Client: The target is MORN repeat-containing protein, from Marseilleviridae. Which sequences do we start from?

Consultant: Both are numbered sequentially along the chain shown, not by an antibody scheme.
Target: MERFLAYQERVSVSCVFPETEEREEFEVGAQHTIYRRENFVKGTQTRQGKSLVRTTTIKWQLGEWGMTSKNFVVEQRGTYDNNELSGYFVSETFSEILGKRTRICWNEWLYLGGERIKKY
Starting nanobody: QVQLQESGGGLVQAGGSLRLSCAASGNIFRTNVMGWYRQAPGKEREFVAGISQGGSADYADSVKGRFTISRDNAKNTVYLQMNSLKPEDTAVYYCAVLIIDPRRGSIIESYWGQGTQVTVSS

Predicted starting complex, target first:
């Protein structure tokens, strides 16, 4: 009799979420850059939490006042759970000239367990 | 302040080769792309080749397979090996250093050499 009550009292459920850290990474090519700001489980390469990836394609232009650029920028934002996308994922595309951005398109999806469930 | 010194230009027969060099002096600790541009008489200056600090290179379509860009980060020097030269490659070749904001991919500053003449005779 008491064994059922003692068992129920001893069984507890606790949720332990991994400690995470934000990392910045840069890749610079001759006509592109990739900027990453992503969260990882500390001490691992497992993505956990918010992620921003900015990919810039650069078209160099020689203008009246020197070299400028016309950039094609794709920004991707989402949330990872154990290396898998989970929740809203946004991909925004814009052009950038002299620091001024003009949005070209916006795409939004819902992910569950790494799978694309819904397009918004 | 960055100063650029180009060398290696000259006169060459079609089918021949030249190697251009450009040494940068001054502070180029910041993220940069080094490259070559050219301008023929009566034409706009055009991109030829570029190379990042990490060695990622890109080329204009007109020179792919014939030209090779390389850089020595310890010497802050960029090279352009030009093979199978054609009369249409005749131009003043300019060395450039582009200081890049790696977060945005934008140009912060650009520096240019004085140019070196390349003439390809038929």
Every structure and every effect on binding discussed here comes from computation, not from a laboratory measurement.

Client: Start with CDR3 of the nanobody. What does p.Leu98Gln do?

Consultant: Predicted affinity is lower, so Leu98 stays. In the parent, this leucine rests against the target's Trp60, and Gln98 still touches the same tryptophan. The contact survives but its character changes: a polar amide probably suits a broad aromatic surface less well than a greasy side chain does.

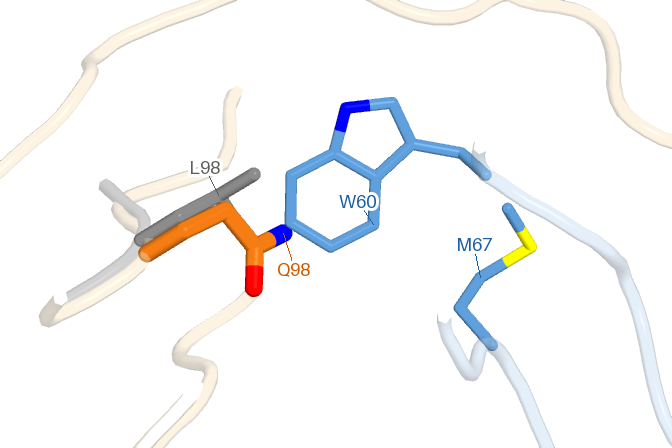
Close-up of p.Leu98Gln, with the old side chain gray, the new one orange, and the target's Trp60 and Met67 blue. Dashes in these pictures mark polar contacts in a single prediction; some don't hold up in repeat predictions, and the text doesn't count them.

Client: Further along CDR3, what about p.Gly105Ile?

Consultant: This substitution is predicted to be harmful, and the parent is kept. Gly105 has no side chain; its backbone hydrogen-bonds to the target's Asn71. Ile105 loses that bond and finds no lasting partner on the target, while the neighbouring Arg103 gives up its contact with Phe26. The likely problem is bulk, introduced where the parent has none.

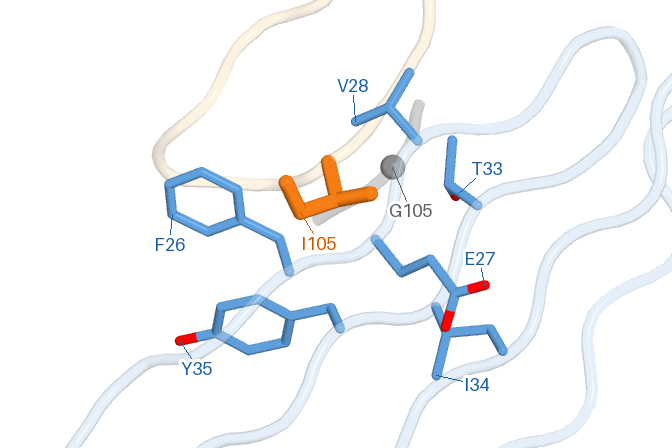
Close-up of p.Gly105Ile, with the old binder laid onto the new pose and the target's Phe26, Glu27, Val28, Thr33, Ile34 and Tyr35 drawn.

Client: And p.Pro102Met, also in CDR3?

Consultant: Predicted binding is reduced, so the proline remains. Pro102 sits against the target's Phe26. Met102 keeps that contact and adds Val28; elsewhere, the backbone of Arg104 gains a hydrogen bond to Arg101, and Ser106 gains one to Glu96. More contacts do not bring a better prediction here. One plausible cost is the loss of proline's rigidity, since methionine is a flexible chain.

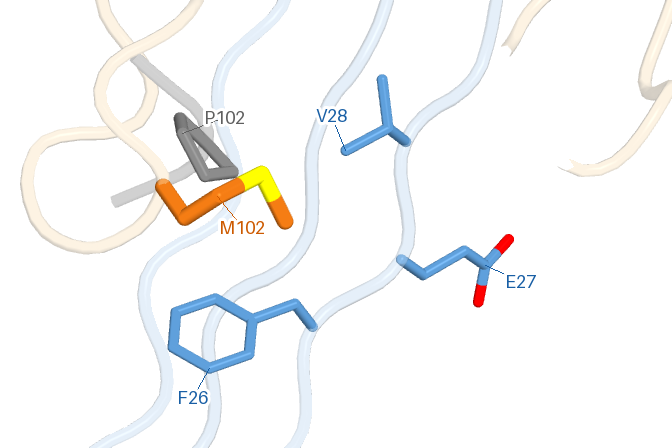
Close-up of p.Pro102Met beside the target's Phe26, Glu27 and Val28.

Client: Now CDR2. How does p.Asp58Gln fare?

Consultant: Predicted affinity is lower, and Asp58 stays in the parent. The aspartate lies at the edge of the interface, only brushing the target's Ala30 and Gln31, and Gln58 does much the same. The substitution removes a negative charge and lengthens the side chain, but the contacts themselves don't explain the drop.

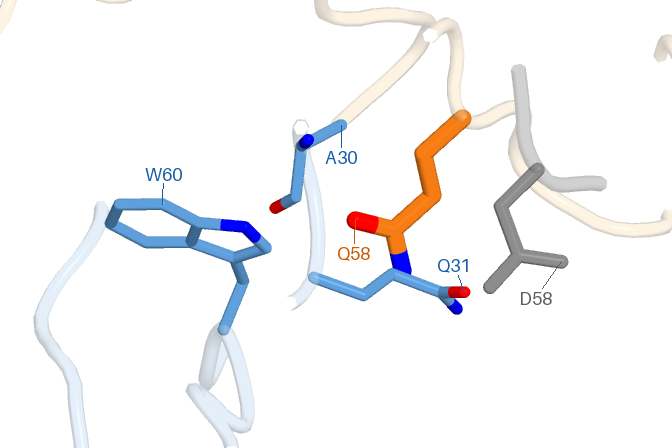
Close-up of p.Asp58Gln near the target's Ala30, Gln31 and Trp60.

Client: Back in CDR3, what happens with p.Arg103Asn?

Consultant: It is predicted to be very harmful, so the arginine is retained. Arg103 does several jobs at once: it forms a salt bridge with the target's Glu24, lies against Phe26 and Tyr35, and hydrogen-bonds through its backbone to Arg54. The mutant's placement on the target is too uncertain to list new contacts. Asparagine is shorter and uncharged, so it cannot replace the salt bridge, which is probably a large part of the loss.

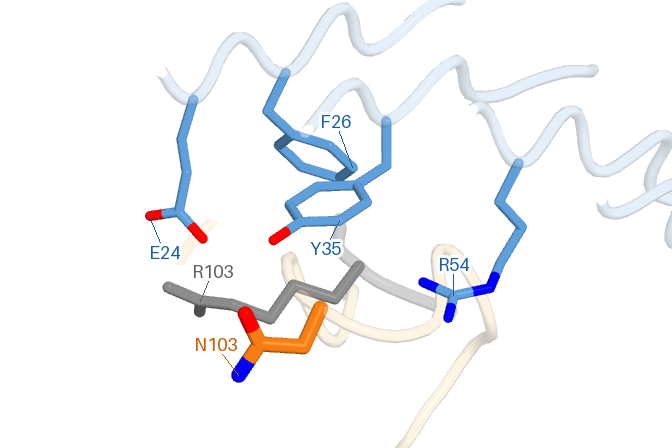
Close-up of p.Arg103Asn with the target's Glu24, Phe26, Tyr35 and Arg54.

Client: Returning to the CDR2 edge, does p.Asp58Asn behave differently from the glutamine?

Consultant: Predicted binding is strongly reduced, a larger fall than with glutamine, and the parent is unchanged. Asp58 has only those light touches on Ala30 and Gln31, and the model gives no dependable position for the mutant. Asparagine is nearly the same size as aspartate but lacks its charge. So small a change at so slight a contact doesn't readily account for so large a drop, and the reason stays open.

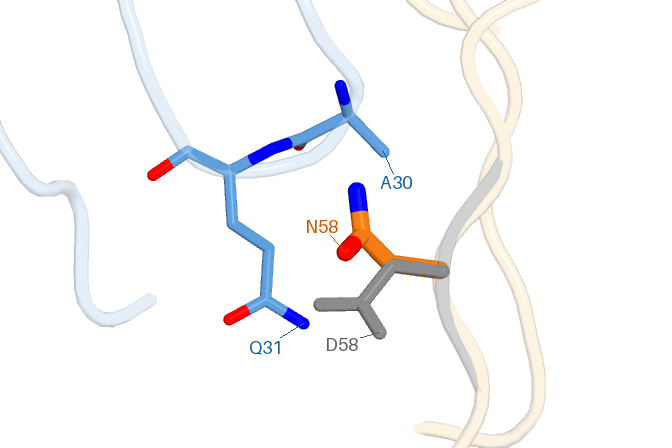
Close-up of p.Asp58Asn, with the mutant laid onto the earlier design's pose near the target's Ala30 and Gln31.

Client: At Gly105 in CDR3, how about a smaller branched residue, p.Gly105Val?

Consultant: Predicted affinity is much lower, so glycine stays. The parent's backbone bond to the target's Asn71 is what is at stake, but the model doesn't place this mutant reliably enough to say what Val105 touches. Valine is smaller than isoleucine yet still adds bulk that glycine lacks, which is the probable difficulty.

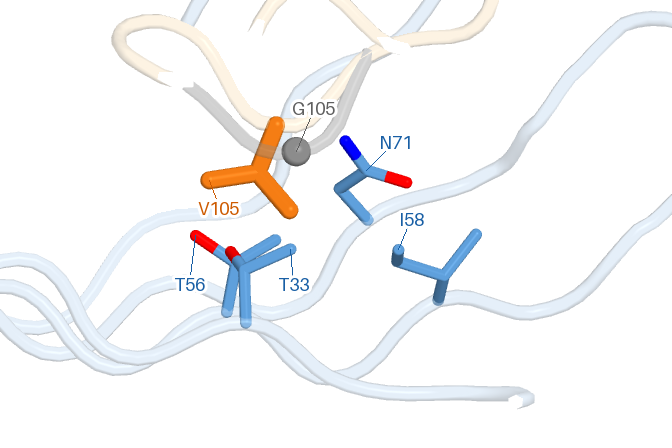
Close-up of p.Gly105Val, with the mutant laid onto the earlier design's pose and the target's Thr33, Thr56, Ile58 and Asn71 drawn.

Client: Would a polar side chain there change the picture, as in p.Gly105Asn?

Consultant: This one is predicted to be harmful too, and the parent carries on with Gly105. Its backbone contact with Asn71 cannot be checked in the mutant, whose modelled position is doubtful. Asparagine could in principle form hydrogen bonds of its own, but that potential doesn't rescue the prediction. Added size remains the simplest inference.

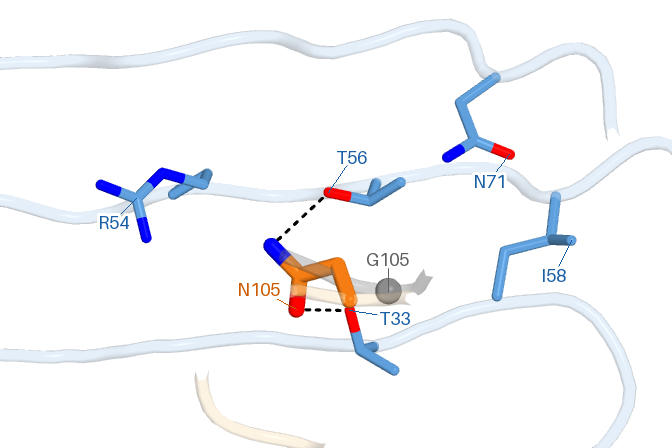
Close-up of p.Gly105Asn with the target's Thr33, Arg54, Thr56, Ile58 and Asn71.

Client: And a large aromatic, p.Gly105Tyr?

Consultant: Predicted binding is greatly reduced, and Gly105 is kept. Where the parent offers only backbone to Asn71, tyrosine brings a bulky ring. The model cannot settle how this mutant sits, so any new contact would be guesswork. The result fits the same reading: this point of the loop seems to have little room for a side chain.

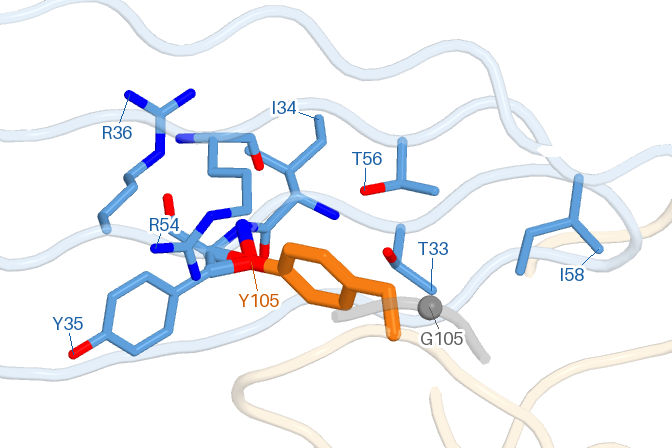
Close-up of p.Gly105Tyr with the target's Thr33, Ile34, Tyr35, Arg36, Arg54, Thr56 and Ile58.

Client: Moving to CDR1, what does p.Val33Tyr do?

Consultant: Predicted affinity is lower, so Val33 stays. It is a compact, greasy residue nestled against the target's small Ala30. Tyrosine is far larger and carries a hydroxyl group, and the mutant's pose is not trustworthy enough to give its contacts. A poor fit in size is a reasonable guess.

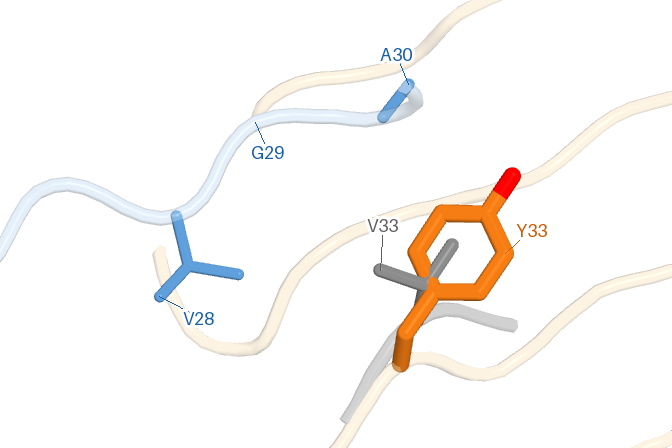
Close-up of p.Val33Tyr beside the target's Val28, Gly29 and Ala30.

Client: In CDR3 again, what about p.Arg104Thr?

Consultant: The substitution is predicted to be harmful, and the parent keeps its arginine. Arg104 forms a salt bridge with the target's Glu96, while its backbone hydrogen-bonds to Thr56. No reliable set of contacts is available for the mutant. Threonine is short and neutral, so it cannot supply the positive charge that Glu96 pairs with, which probably contributes to the loss.

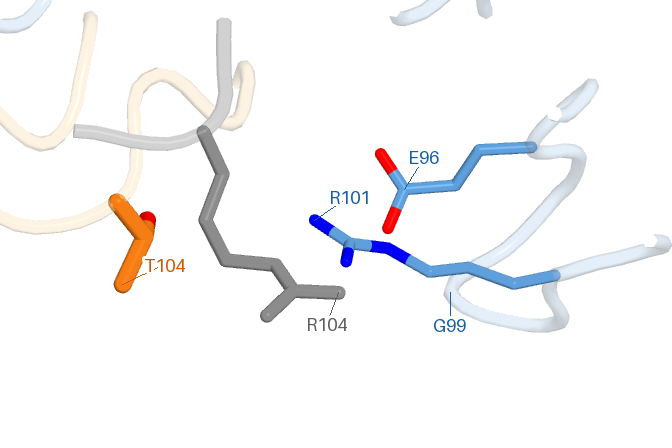
Close-up of p.Arg104Thr, with the mutant laid onto the earlier design's pose and the target's Glu96, Gly99 and Arg101 drawn.

Client: And p.Ser52Gln, in CDR2?

Consultant: Predicted binding is reduced, so serine remains in the parent. The side chain of Ser52 hydrogen-bonds to the backbone of the target's Val28, and the residue also lies against Gly29. Glutamine is polar as well, but considerably longer, and the model leaves its placement unresolved. A longer chain may simply not fit where the short serine does.

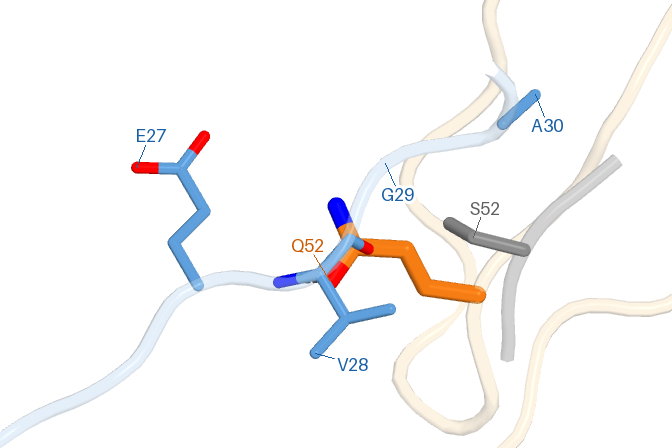
Close-up of p.Ser52Gln with the target's Glu27, Val28, Gly29 and Ala30.

Client: Near the end of CDR3, what is the effect of p.Ile107Leu?

Consultant: Predicted affinity is higher, and Leu107 is carried forward into a new parent. Ile107 touches the target's Trp60, Met67, Thr68 and Ser69; Leu107 keeps the tryptophan and methionine but lets go of Thr68 and Ser69. Away from the substitution, Asp58 settles more firmly against Ala30. Both side chains are greasy and equal in size, differing only in where they branch, so shape may matter, though the contacts alone don't show why the prediction improves.

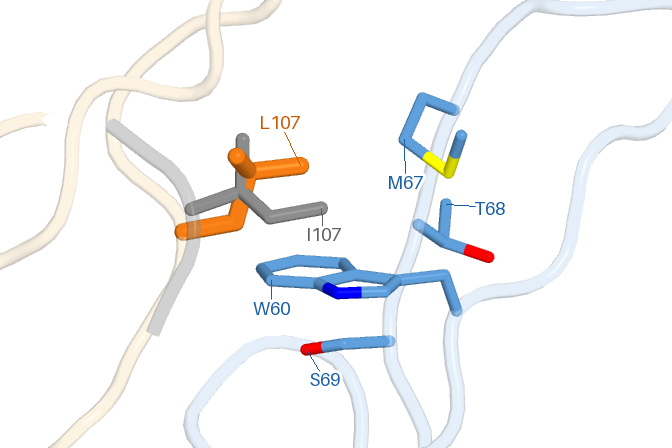
Close-up of p.Ile107Leu with the target's Trp60, Met67, Thr68 and Ser69.

Client: With Leu107 in the parent, what does p.Ile100Glu do in the same loop?

Consultant: It is predicted to be very harmful, and Ile100 stays. In the parent this isoleucine lies against the target's Trp60, part of a greasy cluster that includes Leu98 and Leu107. The mutant has no well-defined pose to compare. Putting a negative charge among hydrophobic neighbours is probably costly, especially with no sign of a positive partner for it.

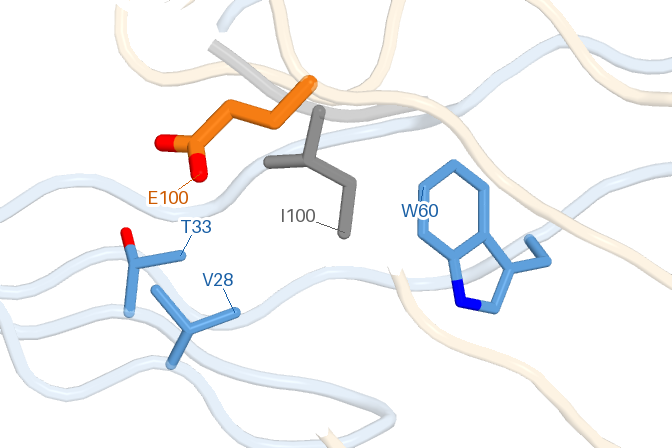
Close-up of p.Ile100Glu, with the mutant laid onto the earlier design's pose and the target's Val28, Thr33 and Trp60 drawn.

Client: Could an aromatic work at the proline, as p.Pro102Tyr?

Consultant: Predicted binding is strongly reduced, so Pro102 is retained. Tyr102 still meets the target's Phe26, as proline does, and Tyr37 in the framework gains a contact with Trp60. Against that, Arg103 loses Phe26 and Leu107 loses Met67. Like methionine, tyrosine lacks proline's rigidity, and the disturbed neighbours suggest the loop no longer sits as well.

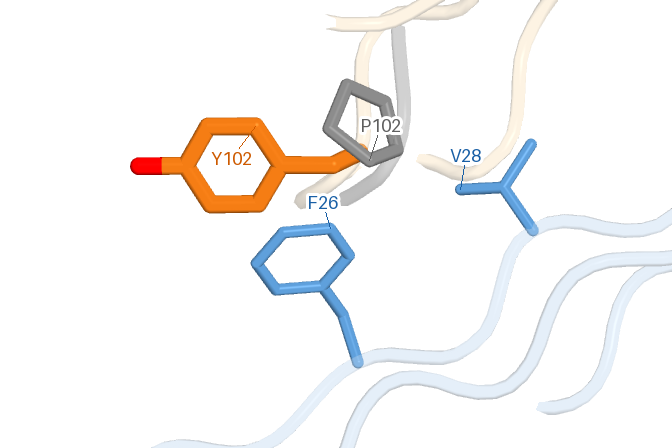
Close-up of p.Pro102Tyr beside the target's Phe26 and Val28.

Client: In CDR2, what about p.Gly50Leu?

Consultant: Predicted affinity is much higher, and Leu50 joins Leu107 in the new parent. Gly50 makes only a passing contact with the target's Ala30, whereas Leu50 reaches Trp60. Nearby, Asp58 trades its contact with Ala30 for a hydrogen bond to Gln31, and Leu98 adds Met67; Phe47 in the framework gives up Gln31. The gain plausibly comes from a new greasy side chain against the tryptophan.

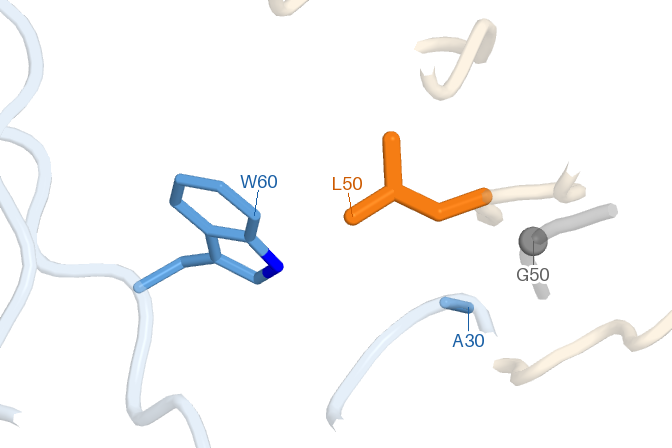
Close-up of p.Gly50Leu with the target's Ala30 and Trp60.

Client: Does this parent, with both leucines, change the answer for p.Gly105Val?

Consultant: No: predicted binding is again greatly reduced, and glycine stays. This time the contacts can be read. Val105 touches the target's Thr33, Thr56 and Ile58, but the backbone bond to Asn71 is gone, and so is the one from Arg104's backbone to Thr56. The valine finds neighbours, apparently by pushing the loop out of its hydrogen bonds.

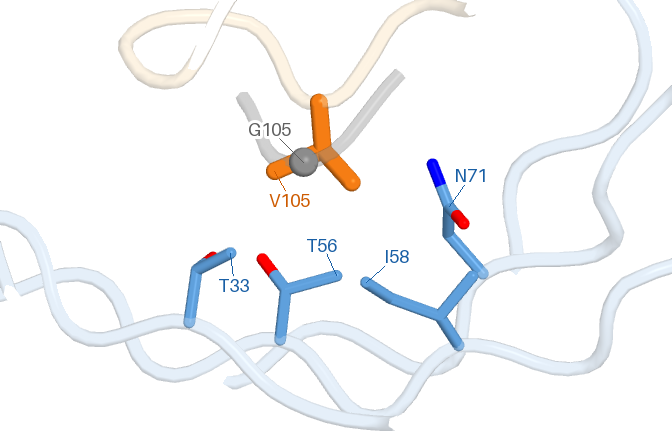
Close-up of p.Gly105Val in the later parent, with the target's Thr33, Thr56, Ile58 and Asn71.

Client: And p.Asp58Asn in this same parent?

Consultant: Here it is predicted to be harmless: binding is essentially unchanged, and with no gain to carry forward, the parent keeps Asp58. Both residues hydrogen-bond to the target's Gln31 and rest against it. Glutamine's side chain can pair with either an acid or an amide, which fits the even result. The same substitution is predicted to be very harmful in the starting design, so its effect depends on the surroundings.

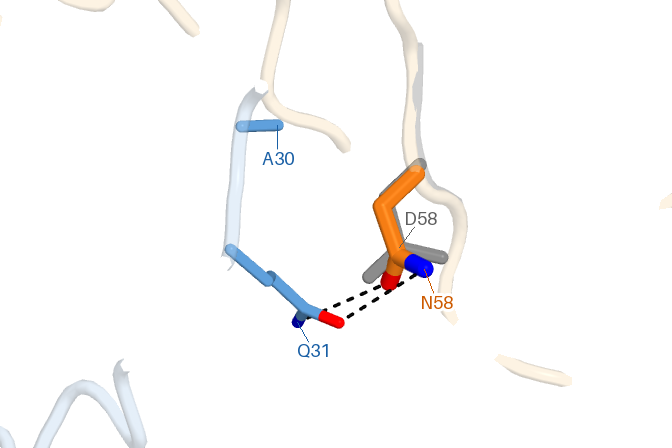
Close-up of p.Asp58Asn in the later parent, with the target's Ala30 and Gln31.

Client: Which design is best overall, then?

Consultant: The last parent, which carries p.Ile107Leu and p.Gly50Leu. Its predicted affinity is much higher than that of the starting design.
Best design: QVQLQESGGGLVQAGGSLRLSCAASGNIFRTNVMGWYRQAPGKEREFVALISQGGSADYADSVKGRFTISRDNAKNTVYLQMNSLKPEDTAVYYCAVLIIDPRRGSLIESYWGQGTQVTVSS

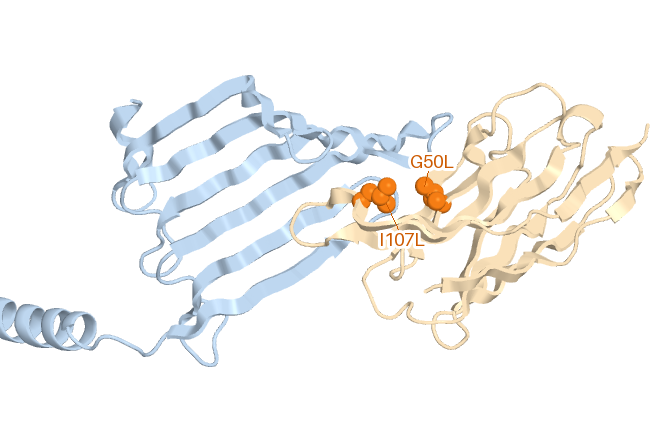
The whole complex, target pale blue and binder pale orange, with the side chains that differ from the start shown as orange spheres.

Client: What does this target want from a binder?

Consultant: The predictions favor a greasy cluster around the target's Trp60 and Met67. Binder positions 50, 98, 100 and 107 supply it with leucine or isoleucine. Leucine is preferred over glycine at 50 and over isoleucine at 107; glutamine at 98 and glutamate at 100 are both predicted to weaken binding, so polar or charged groups are best avoided there.

Beside that cluster, the predictions favor keeping arginine at 103 and 104, facing the target's acidic Glu24 and Glu96. The short, neutral replacements tried there fare worse. Position 105 should stay glycine: isoleucine, valine, asparagine and tyrosine are all predicted to be harmful, whatever their polarity. Proline is favored at 102 over methionine or tyrosine, even though both still reach Phe26.

Along the target's stretch from Val28 to Gln31, small residues look best: valine at 33 and serine at 52, rather than the larger tyrosine and glutamine. Position 58 calls for more caution. Aspartate is the safe choice, glutamine is tested only in the starting design, and asparagine matches aspartate only once both leucines are in place. Thr31, Tyr37, Arg45 and Trp112 also touch the target, but no substitution tests them.

A broader lesson is that extra contacts don't guarantee a better prediction, as methionine at 102 and valine at 105 show. Whether any of these designs really binds remains unknown.